# Mutating a nanobody against a head decoration protein

The target is a head decoration protein, or possibly one domain of it: MTPDQALASHRRMLAQAGSGAVLVRRYAGKGVSRAIVAEASALAKVTMYKPEQLVGGIVQGDRKAIVLVDPDAAVAPGQVALTAMLPLSNDDKLVISGREAAIQGVDDQARRIHGVLIALEIQVRG

The starting design is a nanobody: DVQLVESGGGVVQPGGSLRLSCVASGYFSSIYDMGWYRQAPGKEREKVAHIRSGGSTNYADSAKGRFTISRDESKNTVYLQMNSLRPEDTAAYYCRAEGIFDDEPYWGQGTLVTVSS

Predicted starting complex, target first:
């Protein structure tokens, strides 16, 4: 399977499952000057961690978001492409179903096909 | 939906070699990580090695220097070359695969490796 075939397959799978977009949000500034400086929408699958996965800084109530990295995704007005925000960090936020969650970790290395990044795995809290 | 079938297990003398194979079949949009686990009688299943789509490998300490994992992505196949086998390598060896958007890994049925004189 090629990277383009993987992207197309997963784009279709996420659409079929009724998965909503998540919003990746970046802030700049401190205290009362803290403001959103970038946002990107991306298709994602969000699930809860199982009890056996609650190790290494993952706690009950955390969620796992597997976020499609689609370089061909349409960019909404006022937003940027997700690829323009990479790499993400724990200072970024993920908005799921309209509610902001804190990023606890980002894996941007593992979910690749022939070296091409297909998805992020993001641990979120909140 | 995805099935993993291991082969290549058997009985071998200490110091011998075996090559395990695992073929993934069924609907298979993207597997990004494949690997081998093993379980000796009365023990917990433990990682032996895994390989990512880009060729990056990781080995358990017990396997380093003796075992080599490789992958043929065109055939959805992972191999484990096991050299210098010891009696403590006796176990059922299980293939494991992870898909990009799958919540759970896929597991094979296992292939038995027995190292004895």
């Amino acid at each position: 399977m090629t990277p383009d075939q993987a992207l197309a397959s997963h784009r279709r799978m996420l659409a079929q499952a009724g998965s909503g977009a998540v919003l990746v949000r970046r802030y700049a500034g401190k205290g009362v000057s803290r403001a959103i400086v970038a946002e990107a929408s991306a298709l994602a699958k969000v699930t809860m961690y199982k009890p056996e996965q609650l190790v290494g800084g993952i706690v009950q109530g955390d969620r796992k978001a597997i976020v499609l990295v689609d370089p061909d995704a349409a960019v909404a007005p006022g937003q940027v492409a997700l690829t323009a925000m990479l790499p993400l960090s724990n200072d970024d936020k993920l908005v799921i179903s309209g509610r902001e969650a804190a990023i606890q970790g980002v894996d941007d290395q593992a979910r690749r096909i022939h070296g091409v990044l297909i998805a992020l795995e993001i641990q979120v809290r909140g | 939906d995805v099935q993993l079938v291991e082969s290549g297990g058997g009985v071998v003398q200490p110091g011998g070699s075996l090559r395990l194979s695992c073929v993934a079949s069924g609907y298979f949009s993207s597997i990004y990580d494949m690997g081998w686990y093993r379980q000796a009688p009365g023990k917990e299943r433990e990682k032996v090695a895994h390989i990512r789509s880009g060729g990056s490998t990781n080995y358990a300490d017990s396997a380093k220097g003796r075992f080599t994992i490789s992958r043929d992505e065109s055939k959805n196949t992972v191999y484990l070359q096991m050299n210098s086998l010891r009696p403590e390598d006796t176990a059922a060896y299980y293939c494991r695969a992870e898909g990009i958007f799958d919540d759970e890994p896929y597991w094979g049925q296992g292939t038995l490796v027995t190292v004895s004189s």

All the structures and binding effects described here come from computation rather than measurement. Residues are numbered sequentially along each chain, not by an antibody scheme.

The nanobody sits mainly on its third binding loop, CDR3. Its Ile100 rests against the target's His10, Arg111 and Ile118, while Phe101 reaches a largely hydrophobic patch between a helix and neighboring strands. The backbone of this loop hydrogen-bonds to target Arg111 and Lys45, and its Asp103 and Glu104 form salt bridges with Lys45 and Lys50. CDR1, CDR2 and framework residue Glu73 meet a target loop running from Ala110 to His114.

1. The first step pairs Ser29 to Gly in CDR1 with Phe101 to Leu in CDR3. Ser29 only grazes target His10, whereas Phe101 contacts His10, Met13, Leu14, Ile66, Leu68 and Ala119. The pair is favored by the calculation and becomes the working design. Leu101 keeps the helix contacts, His10, Met13 and Leu14, and the backbone bond to Lys45, while binder Asp102 gains a backbone hydrogen bond to target Arg111. Smaller residues may let the loops settle better, though this step cannot divide the credit.

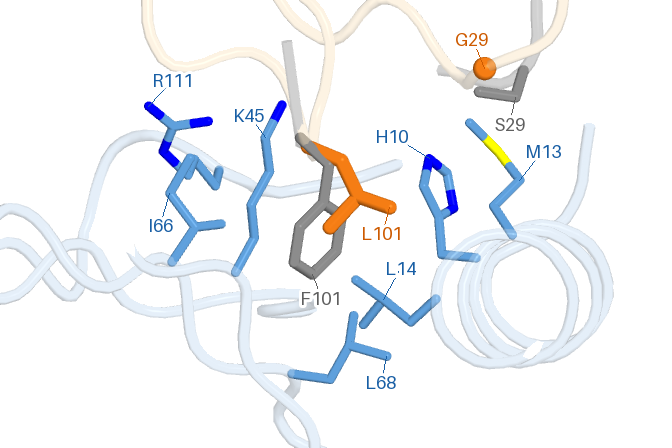
Phe101 to Leu and Ser29 to Gly, with old side chains in gray, new ones in orange, and target residues including His10, Met13 and Leu14 in blue. In every panel, a dashed line is a polar contact in that particular model; some don't hold up in repeat predictions, and the text doesn't count them.

2. Next comes Asp103 to Glu in CDR3. In the working design, the aspartate touches and hydrogen-bonds to target Thr47, and its backbone bonds to Lys64. Predicted binding is stronger, so the mutation stays. Glu103 retains the backbone bond, lies against Lys64 and forms a salt bridge with target Lys45. Its extra methylene probably brings the negative charge within easier reach of that lysine.

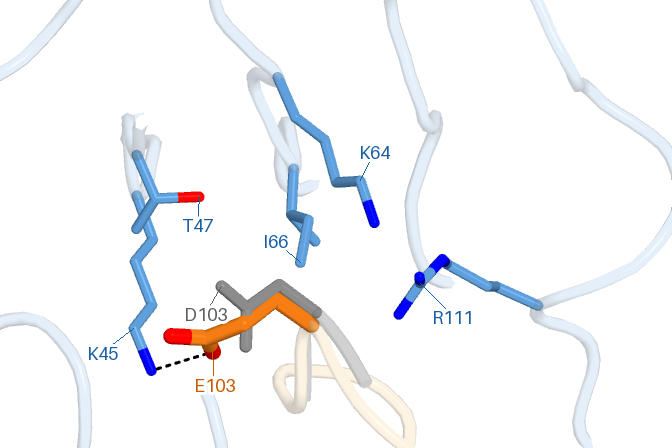
Asp103 to Glu near target Lys45, Thr47 and Lys64.

3. This step combines Gly29 to Trp with Leu101 to Phe. Gly29 brushes target His10 and Met13, and Leu101 sits against both of those and Leu14. The combination is strongly disfavored by the calculation and is dropped. No reliable bound arrangement emerges. Two added aromatic groups could crowd the helix, but there are no dependable contacts to confirm it.

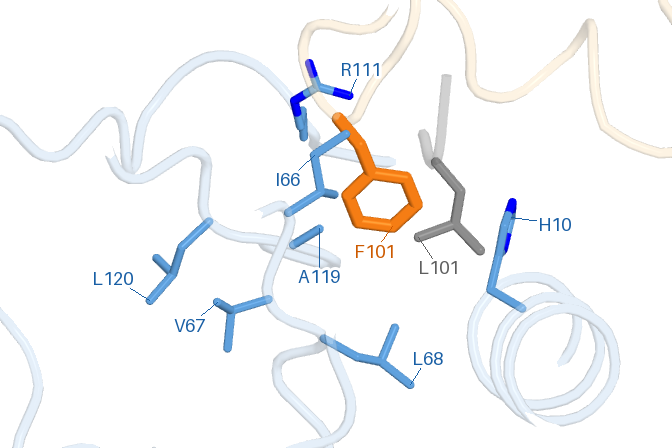
Leu101 to Phe, overlaid on the earlier design's pose, near target His10, Ile66, Leu68 and Ala119.

4. In CDR2, Gly54 to Pro replaces a residue that just skims target His114. The mutation is expected to reduce affinity greatly, and glycine stays. Pro54 contacts target Gly115, binder Ser53 hydrogen-bonds to the Gly115 backbone, and binder Glu98 gains a salt bridge with target Arg111. However, binder Ser30 loses its backbone bond to His10. Proline's rigid ring may force a less suitable loop shape.

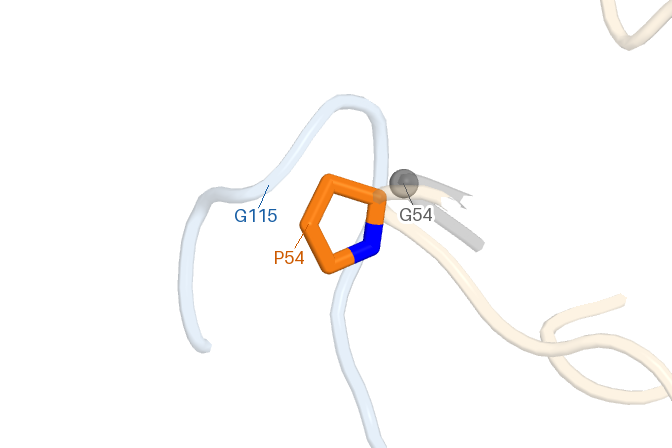
Gly54 to Pro beside target Gly115, with the old binder overlaid on the new pose.

5. Gly29 to Trp is now made alone, at the position lightly touching target His10 and Met13. Predicted binding is far weaker, and the working design is unchanged. The variant cannot be placed on the target with confidence. Light contact need not mean spare room: the indole may not fit, or CDR1 may rely on glycine's flexibility.

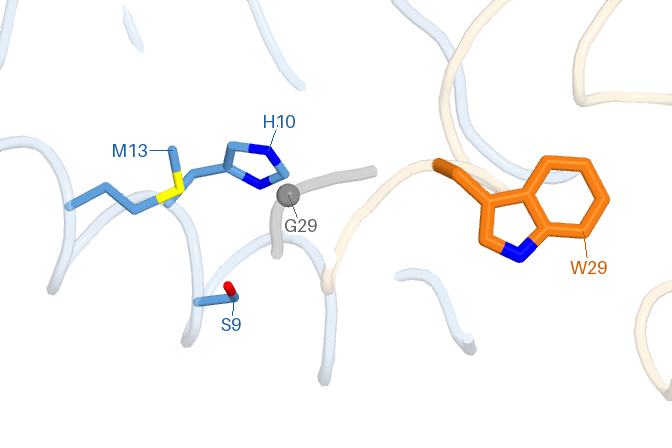
Gly29 to Trp, overlaid on the earlier design's pose, near target Ser9, His10 and Met13.

6. Leu101 to Phe is also made alone, replacing the leucine that rests on target His10, Met13 and Leu14. The calculation strongly disfavors it, so leucine remains. The ring reaches Ile66, Leu68 and Ala119 but leaves Met13, and binder Ser30 gains a hydrogen bond to His10. The contacts do not readily explain the penalty, though a rigid ring may fit this patch less comfortably than leucine does.

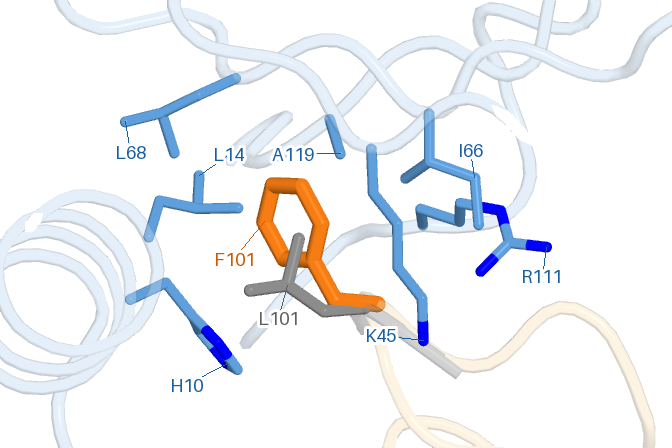
Leu101 to Phe among target His10, Leu14, Ile66, Leu68 and Ala119.

7. Tyr32 to Ile changes a CDR1 residue that lies against target Ala110 and Arg111. A large reduction in affinity is expected, and the mutation is set aside. The model finds no trustworthy placement for this variant. Tyrosine's flat ring plausibly covers the target loop in a way that a short, branched side chain cannot.

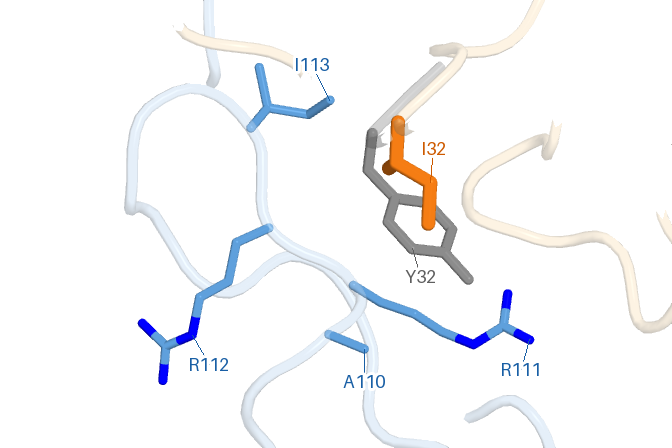
Tyr32 to Ile beside target Ala110, Arg111, Arg112 and Ile113.

8. Asn58 to Tyr alters a CDR2 position with no consistent target contact. Predicted binding is much weaker, so Asn58 is retained. The tyrosine makes no consistent contact either. Binder Glu98 gains a salt bridge with target Arg111 but also approaches the like-charged Glu121. That repulsion might contribute, but any effect of position 58 appears indirect.

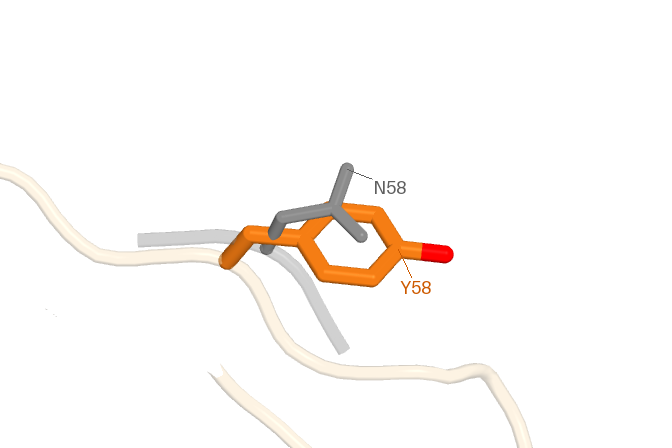
Asn58 to Tyr, with no target residue near enough to draw.

9. The next mutation is Ser53 to Trp in CDR2. The serine nestles against target Ile113 and hydrogen-bonds to the backbone of His114. This change is heavily disfavored by the calculation and is discarded. How the variant would sit is uncertain. Tryptophan removes the hydroxyl and adds considerable bulk, probably spoiling a close polar fit.

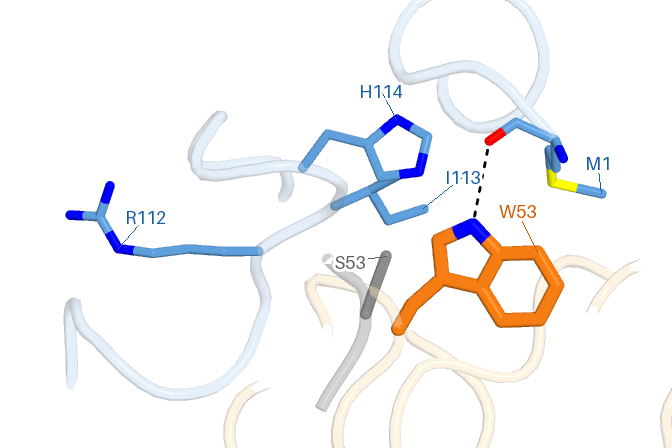
Ser53 to Trp near target Met1, Arg112, Ile113 and His114.

10. Ser30 to Ile arrives together with Leu101 to Phe. Ser30 touches target Ile113 and bonds through its backbone to His10, while Leu101 lies on the helix. The pair is expected to reduce affinity sharply, and neither is kept. No convincing complex is predicted. Since Phe101 alone already carries a large penalty, the effect of Ile30 remains unknown.

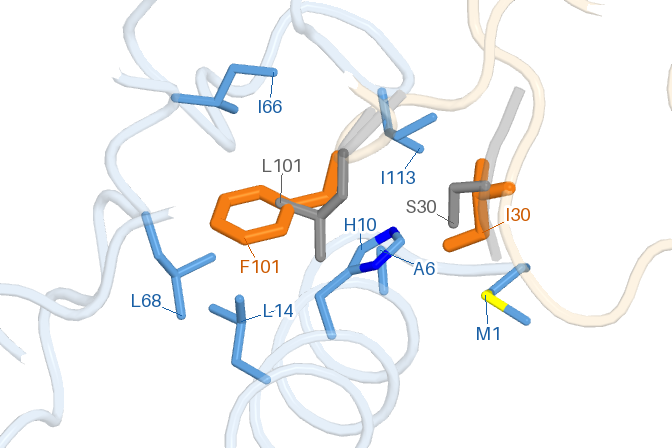
Leu101 to Phe and Ser30 to Ile, with target residues including His10, Leu14 and Ile113.

11. This step joins Tyr32 to Lys with Asp102 to Ala. Tyr32 covers target Ala110 and Arg111, and the Asp102 backbone bonds to Arg111. Predicted binding is far weaker, leaving the working design as it is. Ala102 keeps that bond, but Lys32 only brushes Ala110, Arg112 and Ile113. Binder Ile100 gains contact with Arg112, while the backbone bonds from binder Gly99 to Arg111 and Leu101 to Lys45 disappear. A positive lysine near the target's arginines is a plausible cause, although the mutations are not tested separately.

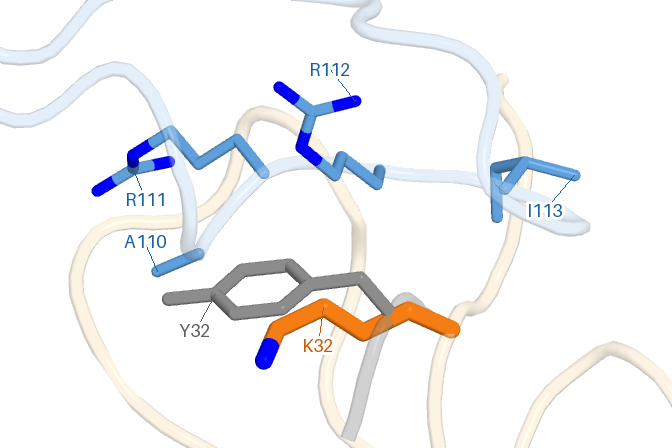
Tyr32 to Lys beside target Ala110, Arg111, Arg112 and Ile113.

12. Gly29 to Asn and Tyr32 to Asp both alter CDR1, where the glycine skims target His10 and Met13 and the tyrosine meets Ala110 and Arg111. The calculation strongly disfavors the pair, and it is dropped. The binding geometry is unresolved, so neither mutation can be singled out. In this combination at least, an acid facing the arginine-bearing loop does not seem to substitute for the ring.

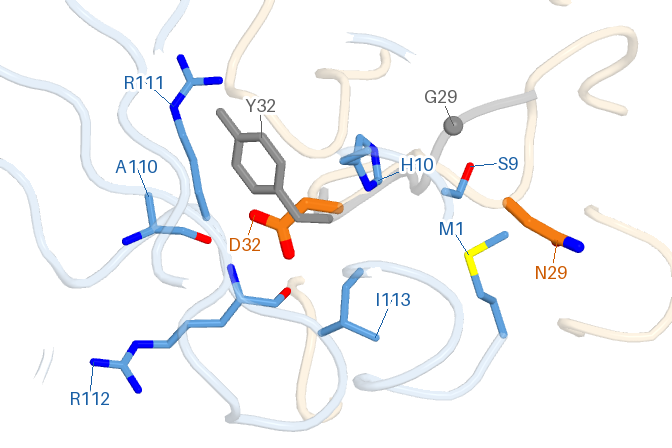
Tyr32 to Asp and Gly29 to Asn, overlaid on the earlier design's pose, near target His10, Ala110 and Arg111.

13. Asp102 to Leu changes a CDR3 residue whose contact with target Arg111 is a backbone hydrogen bond. It is expected to enhance affinity and joins the working design. The backbone bond persists, leucine adds no target contact, and binder Glu104 stops resting against target Lys50 while keeping its salt bridge. These contacts do not explain the gain. A change in the loop's preferred shape or a lower cost of shedding water might.

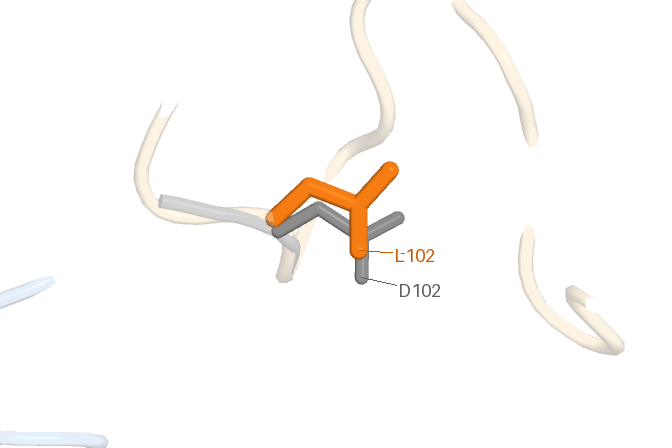
Asp102 to Leu, with no target residue close enough to appear.

14. Gly54 to Pro is tried with Leu102 in place, again replacing a glycine in faint contact with target His114. Predicted binding is much weaker, and Gly54 stays. This time proline presses against His114 itself. Different contacts with the same result as step 4 suggest that the backbone restriction is the problem.

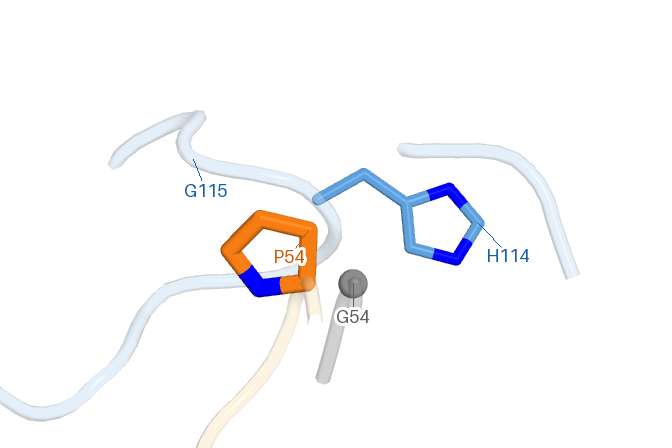
Gly54 to Pro beside target His114 and Gly115.

15. Leu101 to Phe is made in the same background, where leucine still contacts target His10, Met13 and Leu14. The mutation is disfavored by the calculation and is not adopted. Phenylalanine keeps those contacts and extends to Lys45, Ile66, Leu68 and Ala119, while binder Phe28 gains a backbone bond to target Ser9. The broader footprint does not account for the result, and may conceal a poorer fit.

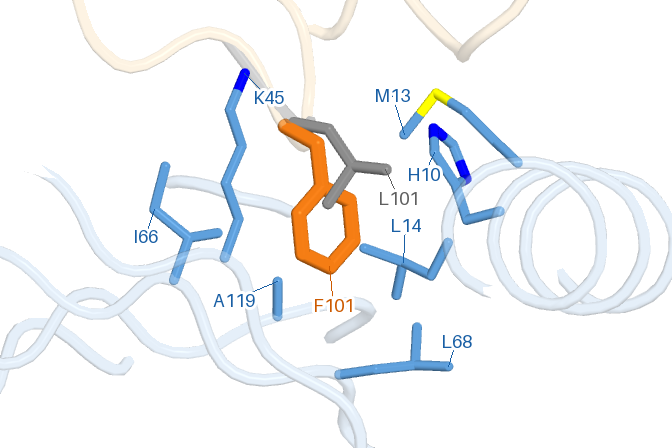
Leu101 to Phe among target His10, Met13, Leu14, Lys45, Ile66, Leu68 and Ala119.

16. Gly29 to Trp is likewise tried alongside Leu102, with the glycine still grazing target His10 and Met13. It is expected to reduce affinity greatly, so glycine remains. Once again no dependable bound structure appears, consistent with limited room or a need for flexibility here.

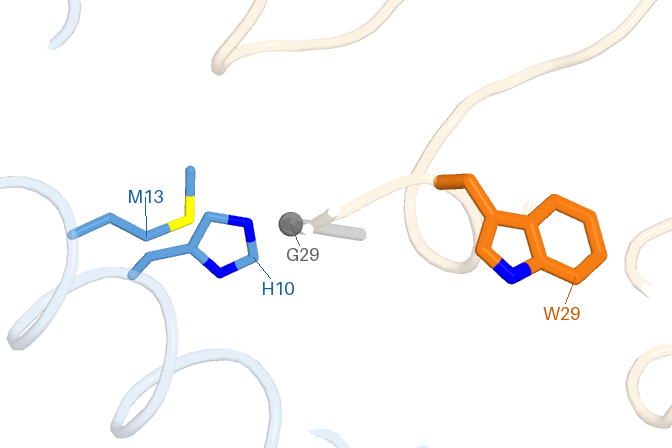
Gly29 to Trp, overlaid on the earlier design's pose, near target His10 and Met13.

The best design overall comes from step 13 and carries Ser29 to Gly, Phe101 to Leu, Asp102 to Leu and Asp103 to Glu. Its predicted binding is far stronger than the starting design's, and its interface is modelled with moderate confidence.

Its sequence is: DVQLVESGGGVVQPGGSLRLSCVASGYFGSIYDMGWYRQAPGKEREKVAHIRSGGSTNYADSAKGRFTISRDESKNTVYLQMNSLRPEDTAAYYCRAEGILLEEPYWGQGTLVTVSS

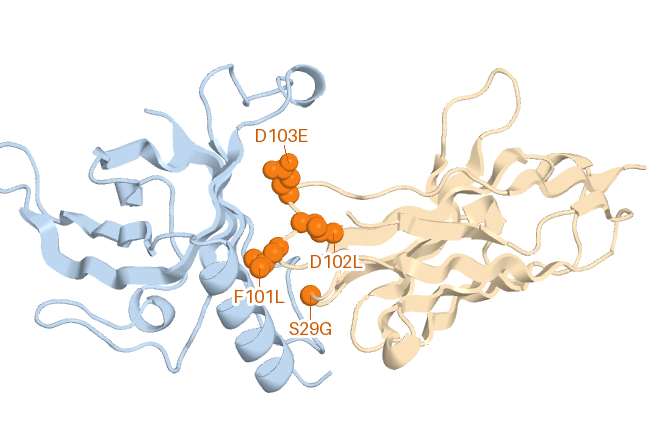
The final complex, with the target in pale blue, the binder in pale orange and side chains that differ from the start as orange spheres.

For this target, the predictions favor an interface carried by CDR3. Binder Ile100 lies between target His10 and the loop bearing Arg111 and Ile113. Position 101 prefers leucine against His10, Met13 and Leu14, even though phenylalanine touches more of the surface. Backbone hydrogen bonds from binder positions 99 to 103 engage target Arg111, Lys45 and Lys64, and binder Glu104 pairs with Lys50. Leucine is favored over aspartate at 102, and glutamate over aspartate at 103, although the Glu103 salt bridge is absent from the final model.

Along the target's loop, the predictions favor keeping the binder's aromatic Tyr32, small hydrogen-bonding Ser53 and flexible Gly54, with Ser30 and Glu73 adding support. They argue against tryptophan at binder positions 29 and 53, proline at 54, tyrosine at 58, phenylalanine at 101 and the nonaromatic replacements tried at 32. Extra contacts alone are a poor guide to stronger predicted binding.